Engineer: Which surface does this minibinder cover on its target, the bacterial UPF0235 protein A2W26_06695?

Target sequence: MCVGVRVSPSSSRVEVRGPYGERLKVALSAPPEDNRANHQLEEVLAEWLDVGREQVGVQAGHASRDKVVAFTGIDQAELRTRLERLLRERQERTGAR

Starting binder sequence: QSPYEIIIDLIKAKDQKALDVITDYFFDYMEKKASSKKSIKLVKKARKRIKKLLKKVTDAAYEEAHEVLIDFMFGHMAAEEEAAQ

A model of the two together, with the target as the first chain:
Amino acid sequence: MCVGVRVSPSSSRVEVRGPYGERLKVALSAPPEDNRANHQLEEVLAEWLDVGREQVGVQAGHASRDKVVAFTGIDQAELRTRLERLLRERQERTGAR
Amino acid sequence: QSPYEIIIDLIKAKDQKALDVITDYFFDYMEKKASSKKSIKLVKKARKRIKKLLKKVTDAAYEEAHEVLIDFMFGHMAAEEEAAQ
């Protein structure tokens, strides 16, 4: 399954910032250079969605803010459920931020 | 810490005195790294826009400068990747 992601690198916080059209908007602390933002994106998505690091990879957009992230070895319906939960938890916190 | 990381940190800190000194250094560094006409054009366009924004010395201008630099870095990286093909 592939998920579109728009990144905000070099941010003060590492967090999901919500839906962005049909994509996920993610803030990262790493800079864009030397694949550092790409590596951090893979790490945090694996952690937030409770999958192994090897199950997550930037498939396209390595030099772009708009990326395609591939997930392997997880049921598509289960991944969608986890993504919806992640976004719901972010929305519950945005009123204070 | 790269020149990009330095200028981004200074924008976040709103350190206008340091930014007045380092902004041209950052873009000179990025232009020196550029290997194509496309990359050089991106550097020149971003330099002009960032310097204009930073003159405003407002929170909104600093936020926009941060976004412009992110977009510039990805654009510069993409142009350099294309030139290497």

Analyst: It covers a patch made mostly of loops: target Pro9 and Ser10, Pro31 to Glu33, and Ala63 to Arg65, with Arg36 on a nearby helix. The binder meets it mainly through helices 1 and 4. All structures and outcomes here are computed predictions about the interface, not measurements.

Engineer: What does Glu67Asp + Ile70Ser do in binder helix 4?

Analyst: Glu67 forms a salt bridge with target Arg65, and Ile70 rests against target Pro9 and Arg65. The mutant is strongly disfavored by the calculation, with no reliable bound pose. Either the shorter acid or the lost hydrophobic bulk could be responsible.

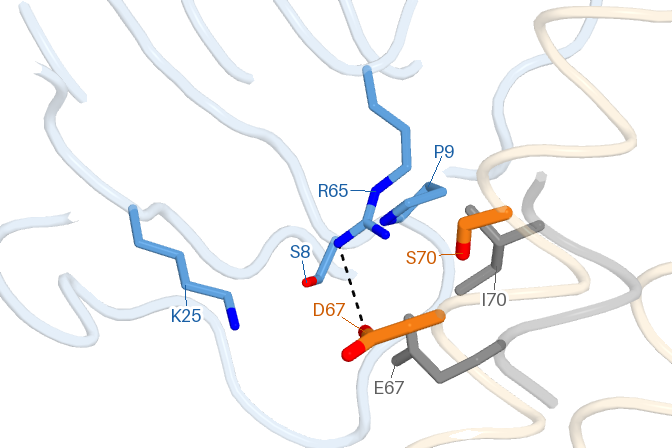
Binder Glu67Asp + Ile70Ser, with old side chains in gray, new ones in orange, and target residues including Pro9 and Arg65 in blue. These views use one predicted model apiece and draw its polar contacts as dashes; the text goes by what most predictions agree on, which may be fewer bonds.

Engineer: And His66Asn + Met77Ile, on the same helix?

Analyst: His66 only grazes target Pro9 and Ser10, while Met77 lies against target Pro32 and Ala63. Predicted affinity is far lower than for the start, and the binder has no dependable placement. Branched isoleucine may fit poorly where flexible methionine sits, though the pair leaves the cause open.

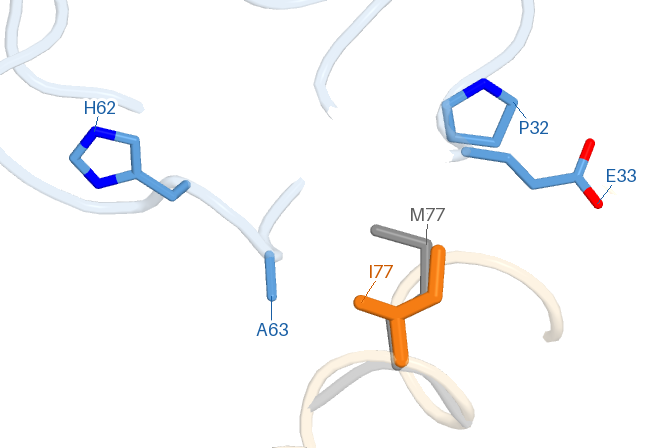
Binder Met77Ile, overlaid on the earlier pose, near target Pro32 and Ala63.

Engineer: What happens with Phe74Trp?

Analyst: Binder Phe74, in helix 4, sits at the heart of the patch, touching target Val7, Pro9, Pro32 and Ala63 to Arg65. The mutant underperforms the start by a wide margin in silico. No convincing pose emerges, perhaps because the double ring is too large for the space between these loops.

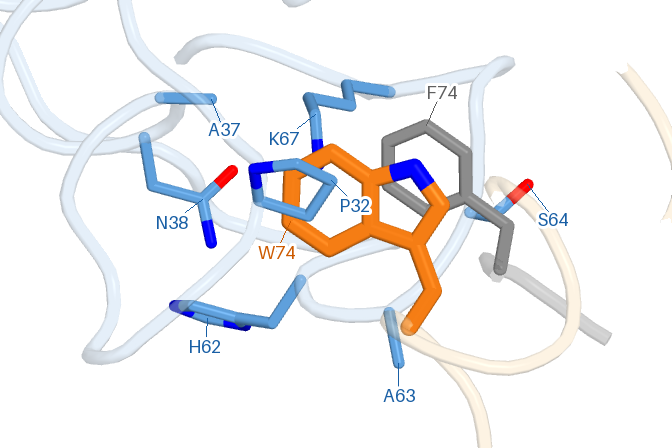
Binder Phe74Trp among target residues including Pro32, Ala63 and Ser64.

Engineer: What about His66Phe + His76Phe?

Analyst: Binder His66 skims target Pro9 and Ser10, and His76, also in helix 4, has no consistent target contact. This mutant outperforms the start in silico and becomes the current lead. Phe66 leans on target Ser10, and Phe76 still has no regular partner. Binder Tyr4 loses its packing against that serine, as does binder Met73 against target Pro32. The new ring contact may help, but neither substitution can be credited alone.

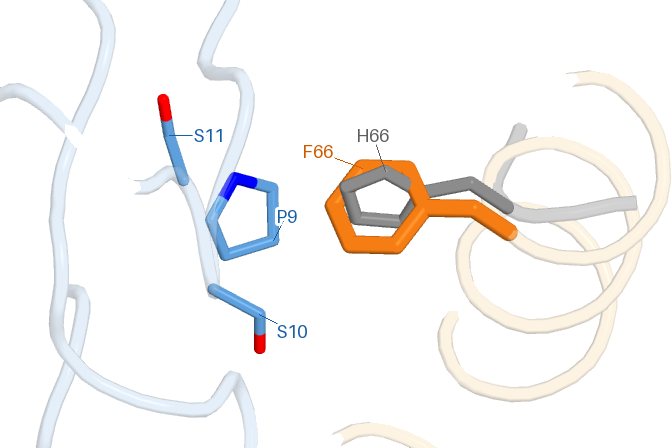
Binder His66Phe beside target Pro9, Ser10 and Ser11.

Engineer: How does Glu5Lys + Glu81Gln fare?

Analyst: Glu5, in binder helix 1, touches target Pro31 and forms a salt bridge with Arg36, close to the target's like-charged Glu33. Glu81, in helix 4, just brushes target Ala63. The calculation heavily disfavors the mutant and cannot place it reliably. A positive lysine facing Arg36 plausibly turns attraction into repulsion, although Gln81 may contribute.

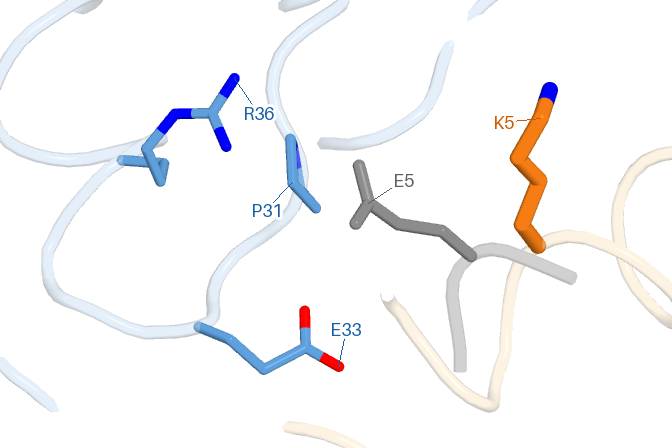
Binder Glu5Lys near target Pro31, Glu33 and Arg36.

Engineer: And Ile8Lys + Glu81Met?

Analyst: Both binder positions are peripheral, with Ile8 in helix 1 grazing target Ser10 and Glu81 grazing target Ala63. Predicted affinity falls far below the current lead's, and the pose is uncertain. Such light contacts do not explain the loss.

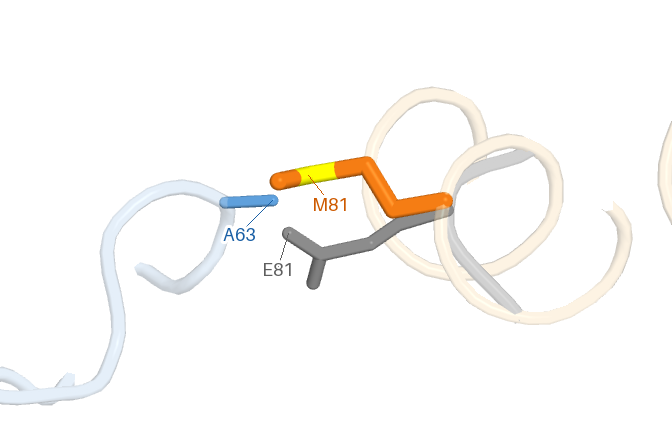
Binder Glu81Met, overlaid on the earlier pose, near target Ala63.

Engineer: What comes of Ser2Asn + Ile70Ala?

Analyst: Ser2, in the binder's opening loop, hydrogen-bonds to target Glu33, and binder Ile70 covers target Pro9 and Arg65. This pair is strongly disfavored by the calculation, leaving no trustworthy pose. Both mutants that shrink position 70 fare badly, which suggests its bulk matters, but each carries another substitution.

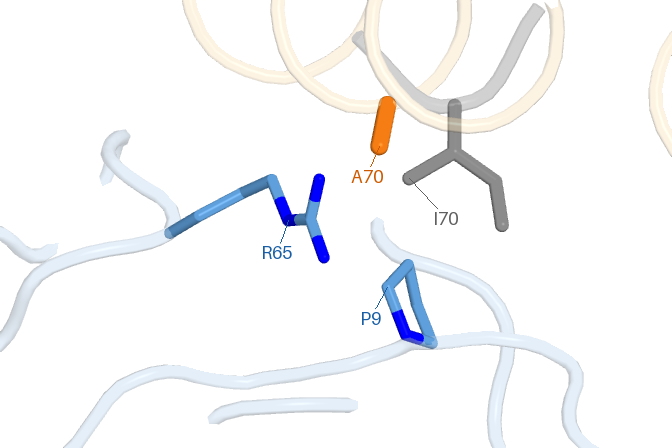
Binder Ile70Ala facing target Pro9 and Arg65.

Engineer: What does Glu5Asp do by itself?

Analyst: Binder Glu5 reaches target Pro31 and Arg36 while lying near Glu33. With aspartate, predicted affinity is much lower. Asp5 loses both the packing and the salt bridge, yet stays near the negative Glu33. Elsewhere, binder Met73 regains target Pro32 and binder Phe74 loses target Val7. One methylene shorter, the acid apparently keeps the repulsion without reaching its positive partner.

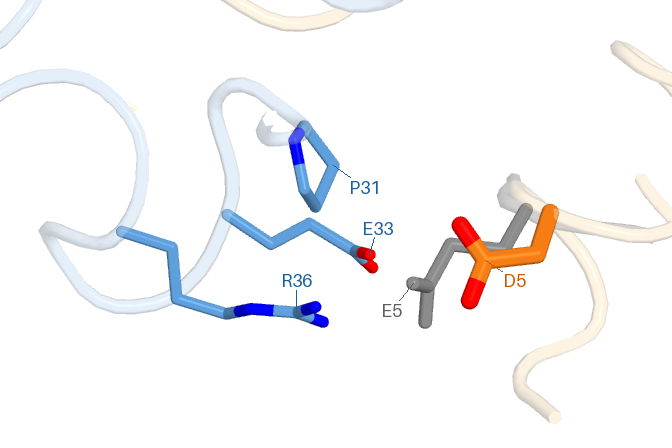
Binder Glu5Asp with target Pro31, Glu33 and Arg36.

Engineer: How about Phe74Tyr?

Analyst: The binder's ring nestles among target Val7, Pro9, Pro32 and Ala63 to Arg65. Tyrosine is favored by the calculation and joins Phe66 and Phe76 in the current lead. It keeps all those contacts except Val7. Its hydroxyl may suit the polar loop surroundings, but no new hydrogen bond appears, so the contacts leave the gain unexplained.

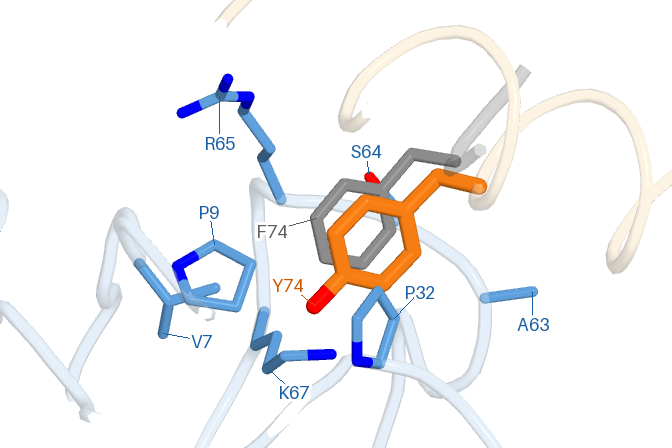
Binder Phe74Tyr among target Val7, Pro9, Pro32 and Ala63 to Arg65.

Engineer: What follows from Tyr74Phe + Glu81Met?

Analyst: Binder Tyr74 lies against target Pro9, Pro32 and Ala63 to Arg65, while binder Glu81 hardly reaches Ala63. The mutant badly underperforms in silico and lacks a reliable pose. The previous lead binds in the prediction with Phe74 and differs from this mutant only at position 81, so Met81 is implicated, for reasons the contacts do not reveal.

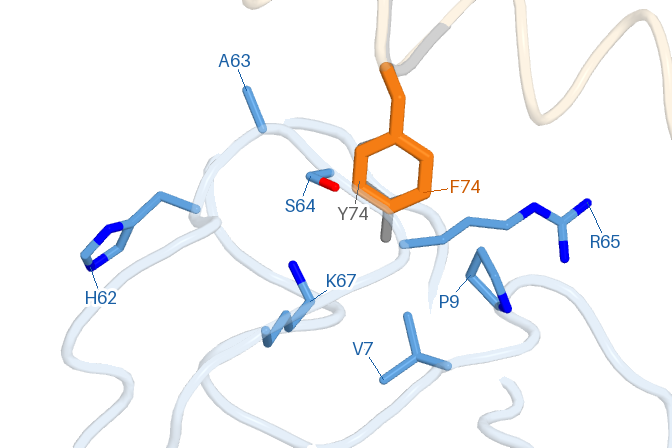
Binder Tyr74Phe, overlaid on the earlier pose, near target Pro9 and His62 to Arg65.

Engineer: And Ala18Gly + Phe66Tyr?

Analyst: Ala18, in binder helix 2, has no lasting target contact, and binder Phe66 rests on target Ser10. Predicted affinity is about unchanged, so neither substitution is kept. Tyr66 hydrogen-bonds to the backbone of target Pro9, and binder Ile8 now meets Ser10. This may be an even exchange of contacts.

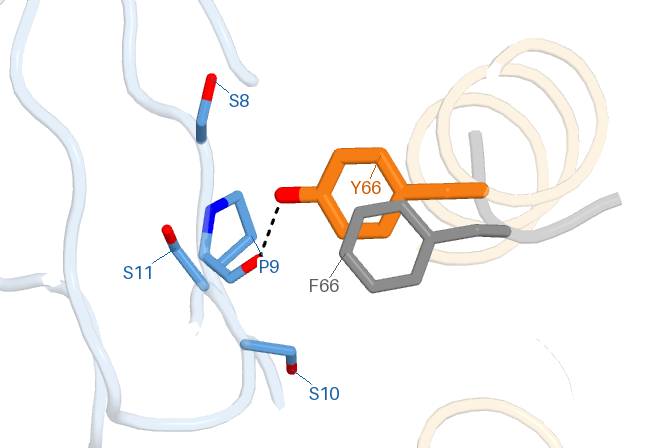
Binder Phe66Tyr alongside target Ser8 to Ser11.

Engineer: What does Ile11Leu change?

Analyst: Ile11, in binder helix 1, does not consistently touch the target. The mutant performs about the same in silico, and the current lead stays. Leucine finds no target partner either, which probably explains why this conservative swap matters little.

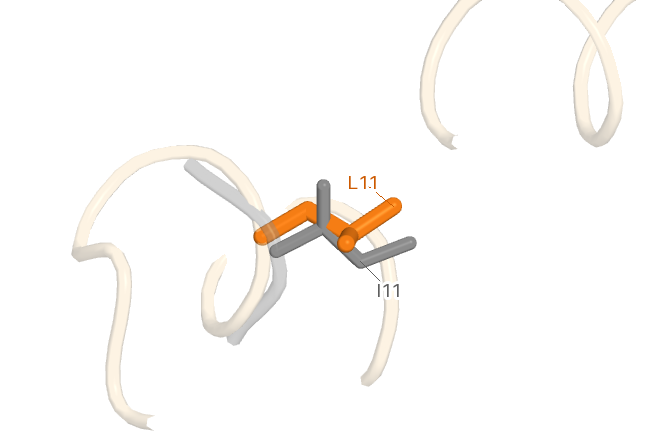
Binder Ile11Leu, with no target residue close enough to be drawn.

Engineer: And Ala78Gly?

Analyst: Ala78, in binder helix 4, lightly brushes target Ala63. The calculation has no clear preference, so alanine remains. Glycine makes the same marginal contact, suggesting that the methyl group adds little here.

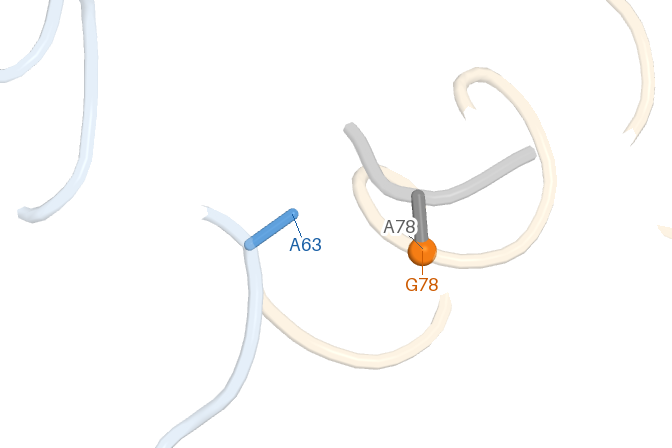
Binder Ala78Gly near target Ala63.

Engineer: How does Phe66Thr + Tyr74Ser compare?

Analyst: Binder Phe66 touches target Ser10, and Tyr74 spans target Pro9, Pro32 and Ala63 to Arg65. Predicted affinity drops steeply, with no dependable bound arrangement. Small polar side chains probably cannot fill the space the rings leave, although their separate effects are unknown.

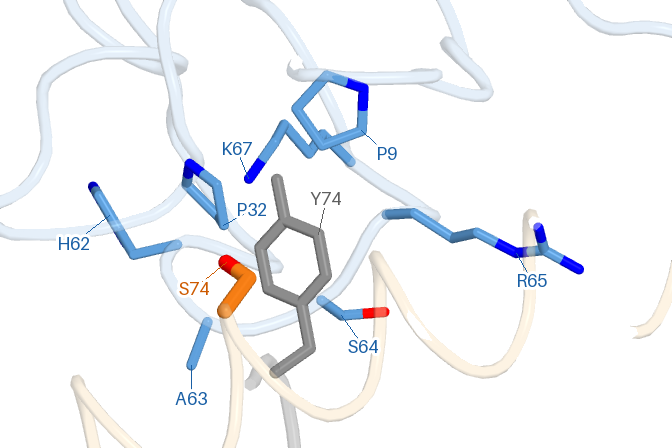
Binder Tyr74Ser amid target Pro9, Pro32 and His62 to Arg65.

Engineer: What about Tyr74Leu alone?

Analyst: It replaces that same binder ring between the target's prolines and its Ala63 to Arg65 loop. The mutant is strongly disfavored by the calculation, and its placement is unresolved. Hydrophobicity alone seems insufficient, since branched leucine lacks the broad, flat face of phenylalanine or tyrosine.

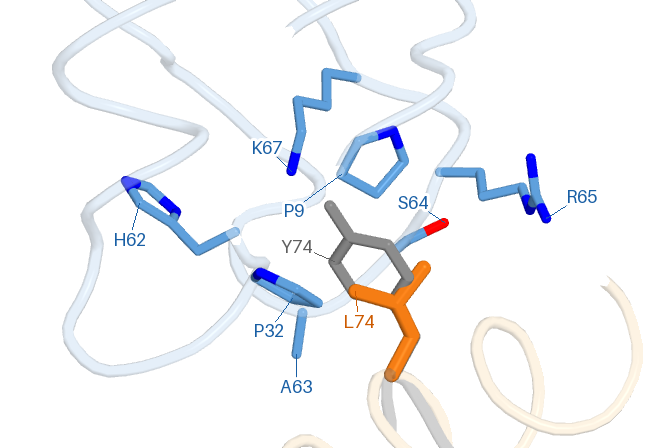
Binder Tyr74Leu, overlaid on the earlier pose, near target Pro9, Pro32 and His62 to Arg65.

Engineer: And Phe66Leu?

Analyst: Binder Phe66 sits against target Ser10. In silico the mutant is roughly level with the current lead, which is retained. Leu66 makes no persistent target contact, so the ring's packing on Ser10 looks dispensable and is a doubtful explanation for the earlier gain from His66Phe + His76Phe.

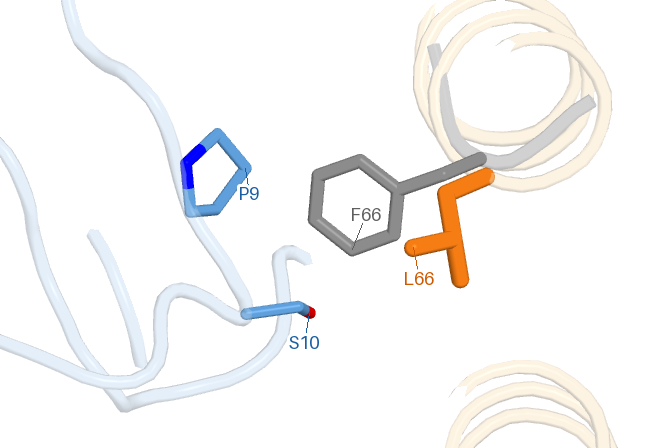
Binder Phe66Leu beside target Pro9 and Ser10.

Engineer: What is the result of Met73Tyr + Tyr74Gln?

Analyst: Met73, in binder helix 4, leans on target Glu33, next to Tyr74 with its contacts to target Pro9, Pro32 and Ala63 to Arg65. Predicted affinity is far lower, and no credible pose forms. A ring at the neighboring position apparently cannot stand in for the one at 74, and it may cause crowding of its own.

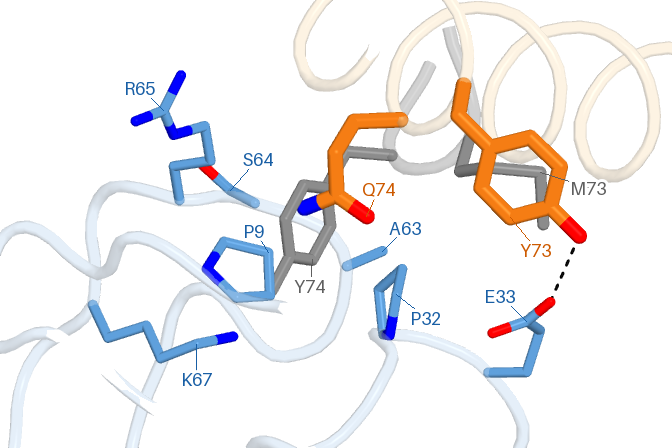
Binder Met73Tyr + Tyr74Gln near target Pro9, Pro32, Glu33 and Ala63 to Arg65.

Engineer: How does Glu5Thr + Tyr74His do?

Analyst: Binder Glu5 touches target Pro31 and pairs with Arg36, while binder Tyr74 fills the central site between the loops. The mutant greatly underperforms the current lead in silico. His74 touches the same target residues as tyrosine, but Thr5 has no stable contact. That points toward the lost interactions at position 5, as with Glu5Asp, though the smaller, more polar histidine may also cost something.

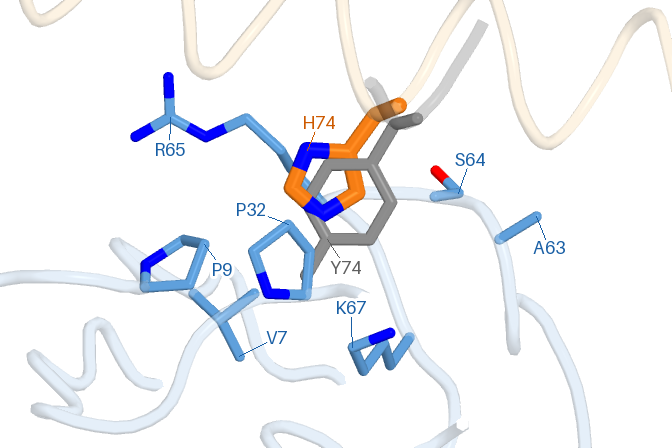
Binder Tyr74His among target Val7, Pro9, Pro32 and Ala63 to Arg65.

Engineer: And Glu67Arg + Ile70Arg?

Analyst: Binder Glu67 pairs with target Arg65, and binder Ile70 lies over that arginine and Pro9. The calculation strongly disfavors the mutant. Arg67 loses regular contact with the target, while Arg70 keeps the packing but brings positive charge close to Arg65. Binder Asp71 also loses its salt bridge to Arg65, and binder Tyr4 its hydrogen bond to target Ser10. Charge repulsion likely outweighs the new packing of binder Met73 on target Pro32 and binder Met77 on target Glu33.

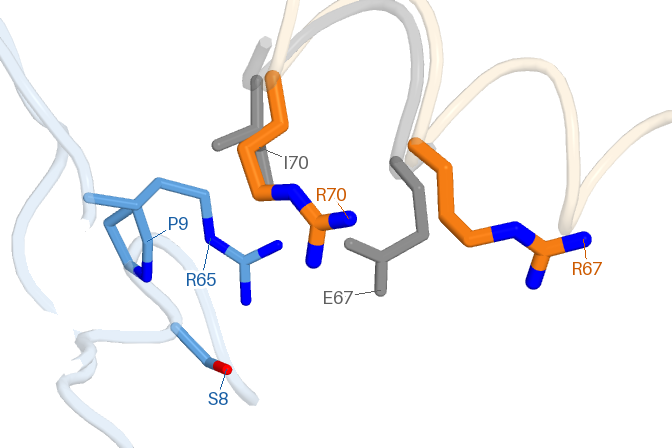
Binder Glu67Arg + Ile70Arg facing target Ser8, Pro9 and Arg65.

Engineer: Which design is best overall?

Analyst: It is the one carrying His66Phe + Phe74Tyr + His76Phe. Its predicted affinity is far higher than the start's, and its interface is modelled with confidence.

Final binder sequence: QSPYEIIIDLIKAKDQKALDVITDYFFDYMEKKASSKKSIKLVKKARKRIKKLLKKVTDAAYEEAFEVLIDFMYGFMAAEEEAAQ

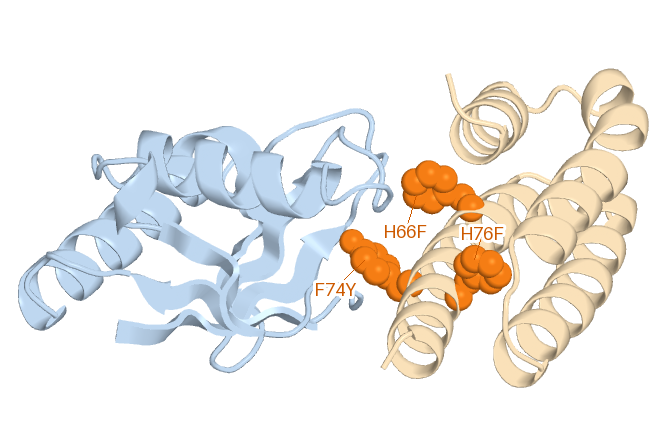
The whole final complex, with the target in pale blue, the binder in pale orange, and side chains that differ from the start as orange spheres.

Engineer: So what does this target want from a binder?

Analyst: The predictions favor a six-membered aromatic ring at binder position 74, between target Pro9, Pro32 and Ala63 to Arg65. Tyrosine does best and phenylalanine serves, while tryptophan and leucine are each strongly disfavored. They also favor glutamate at binder position 5, long enough to touch target Pro31 and reach Arg36.

Around these, the preferred binder keeps hydrophobic Ile70 and Met77 against the target's prolines and acidic Glu67 and Asp71 beside target Arg65, though that support comes from contacts and paired substitutions. Binder Ser2 hydrogen-bonds to target Glu33, and binder Tyr4 and Lys12 to target Ser10. Binder positions 11, 18, 66 and 78 tolerate modest changes.

The predictions argue against placing positive charge opposite either target arginine, shortening the acids that reach them, or shrinking the central packing residues. They also warn against methionine at binder position 81, even though that site lies at the very edge of the interface.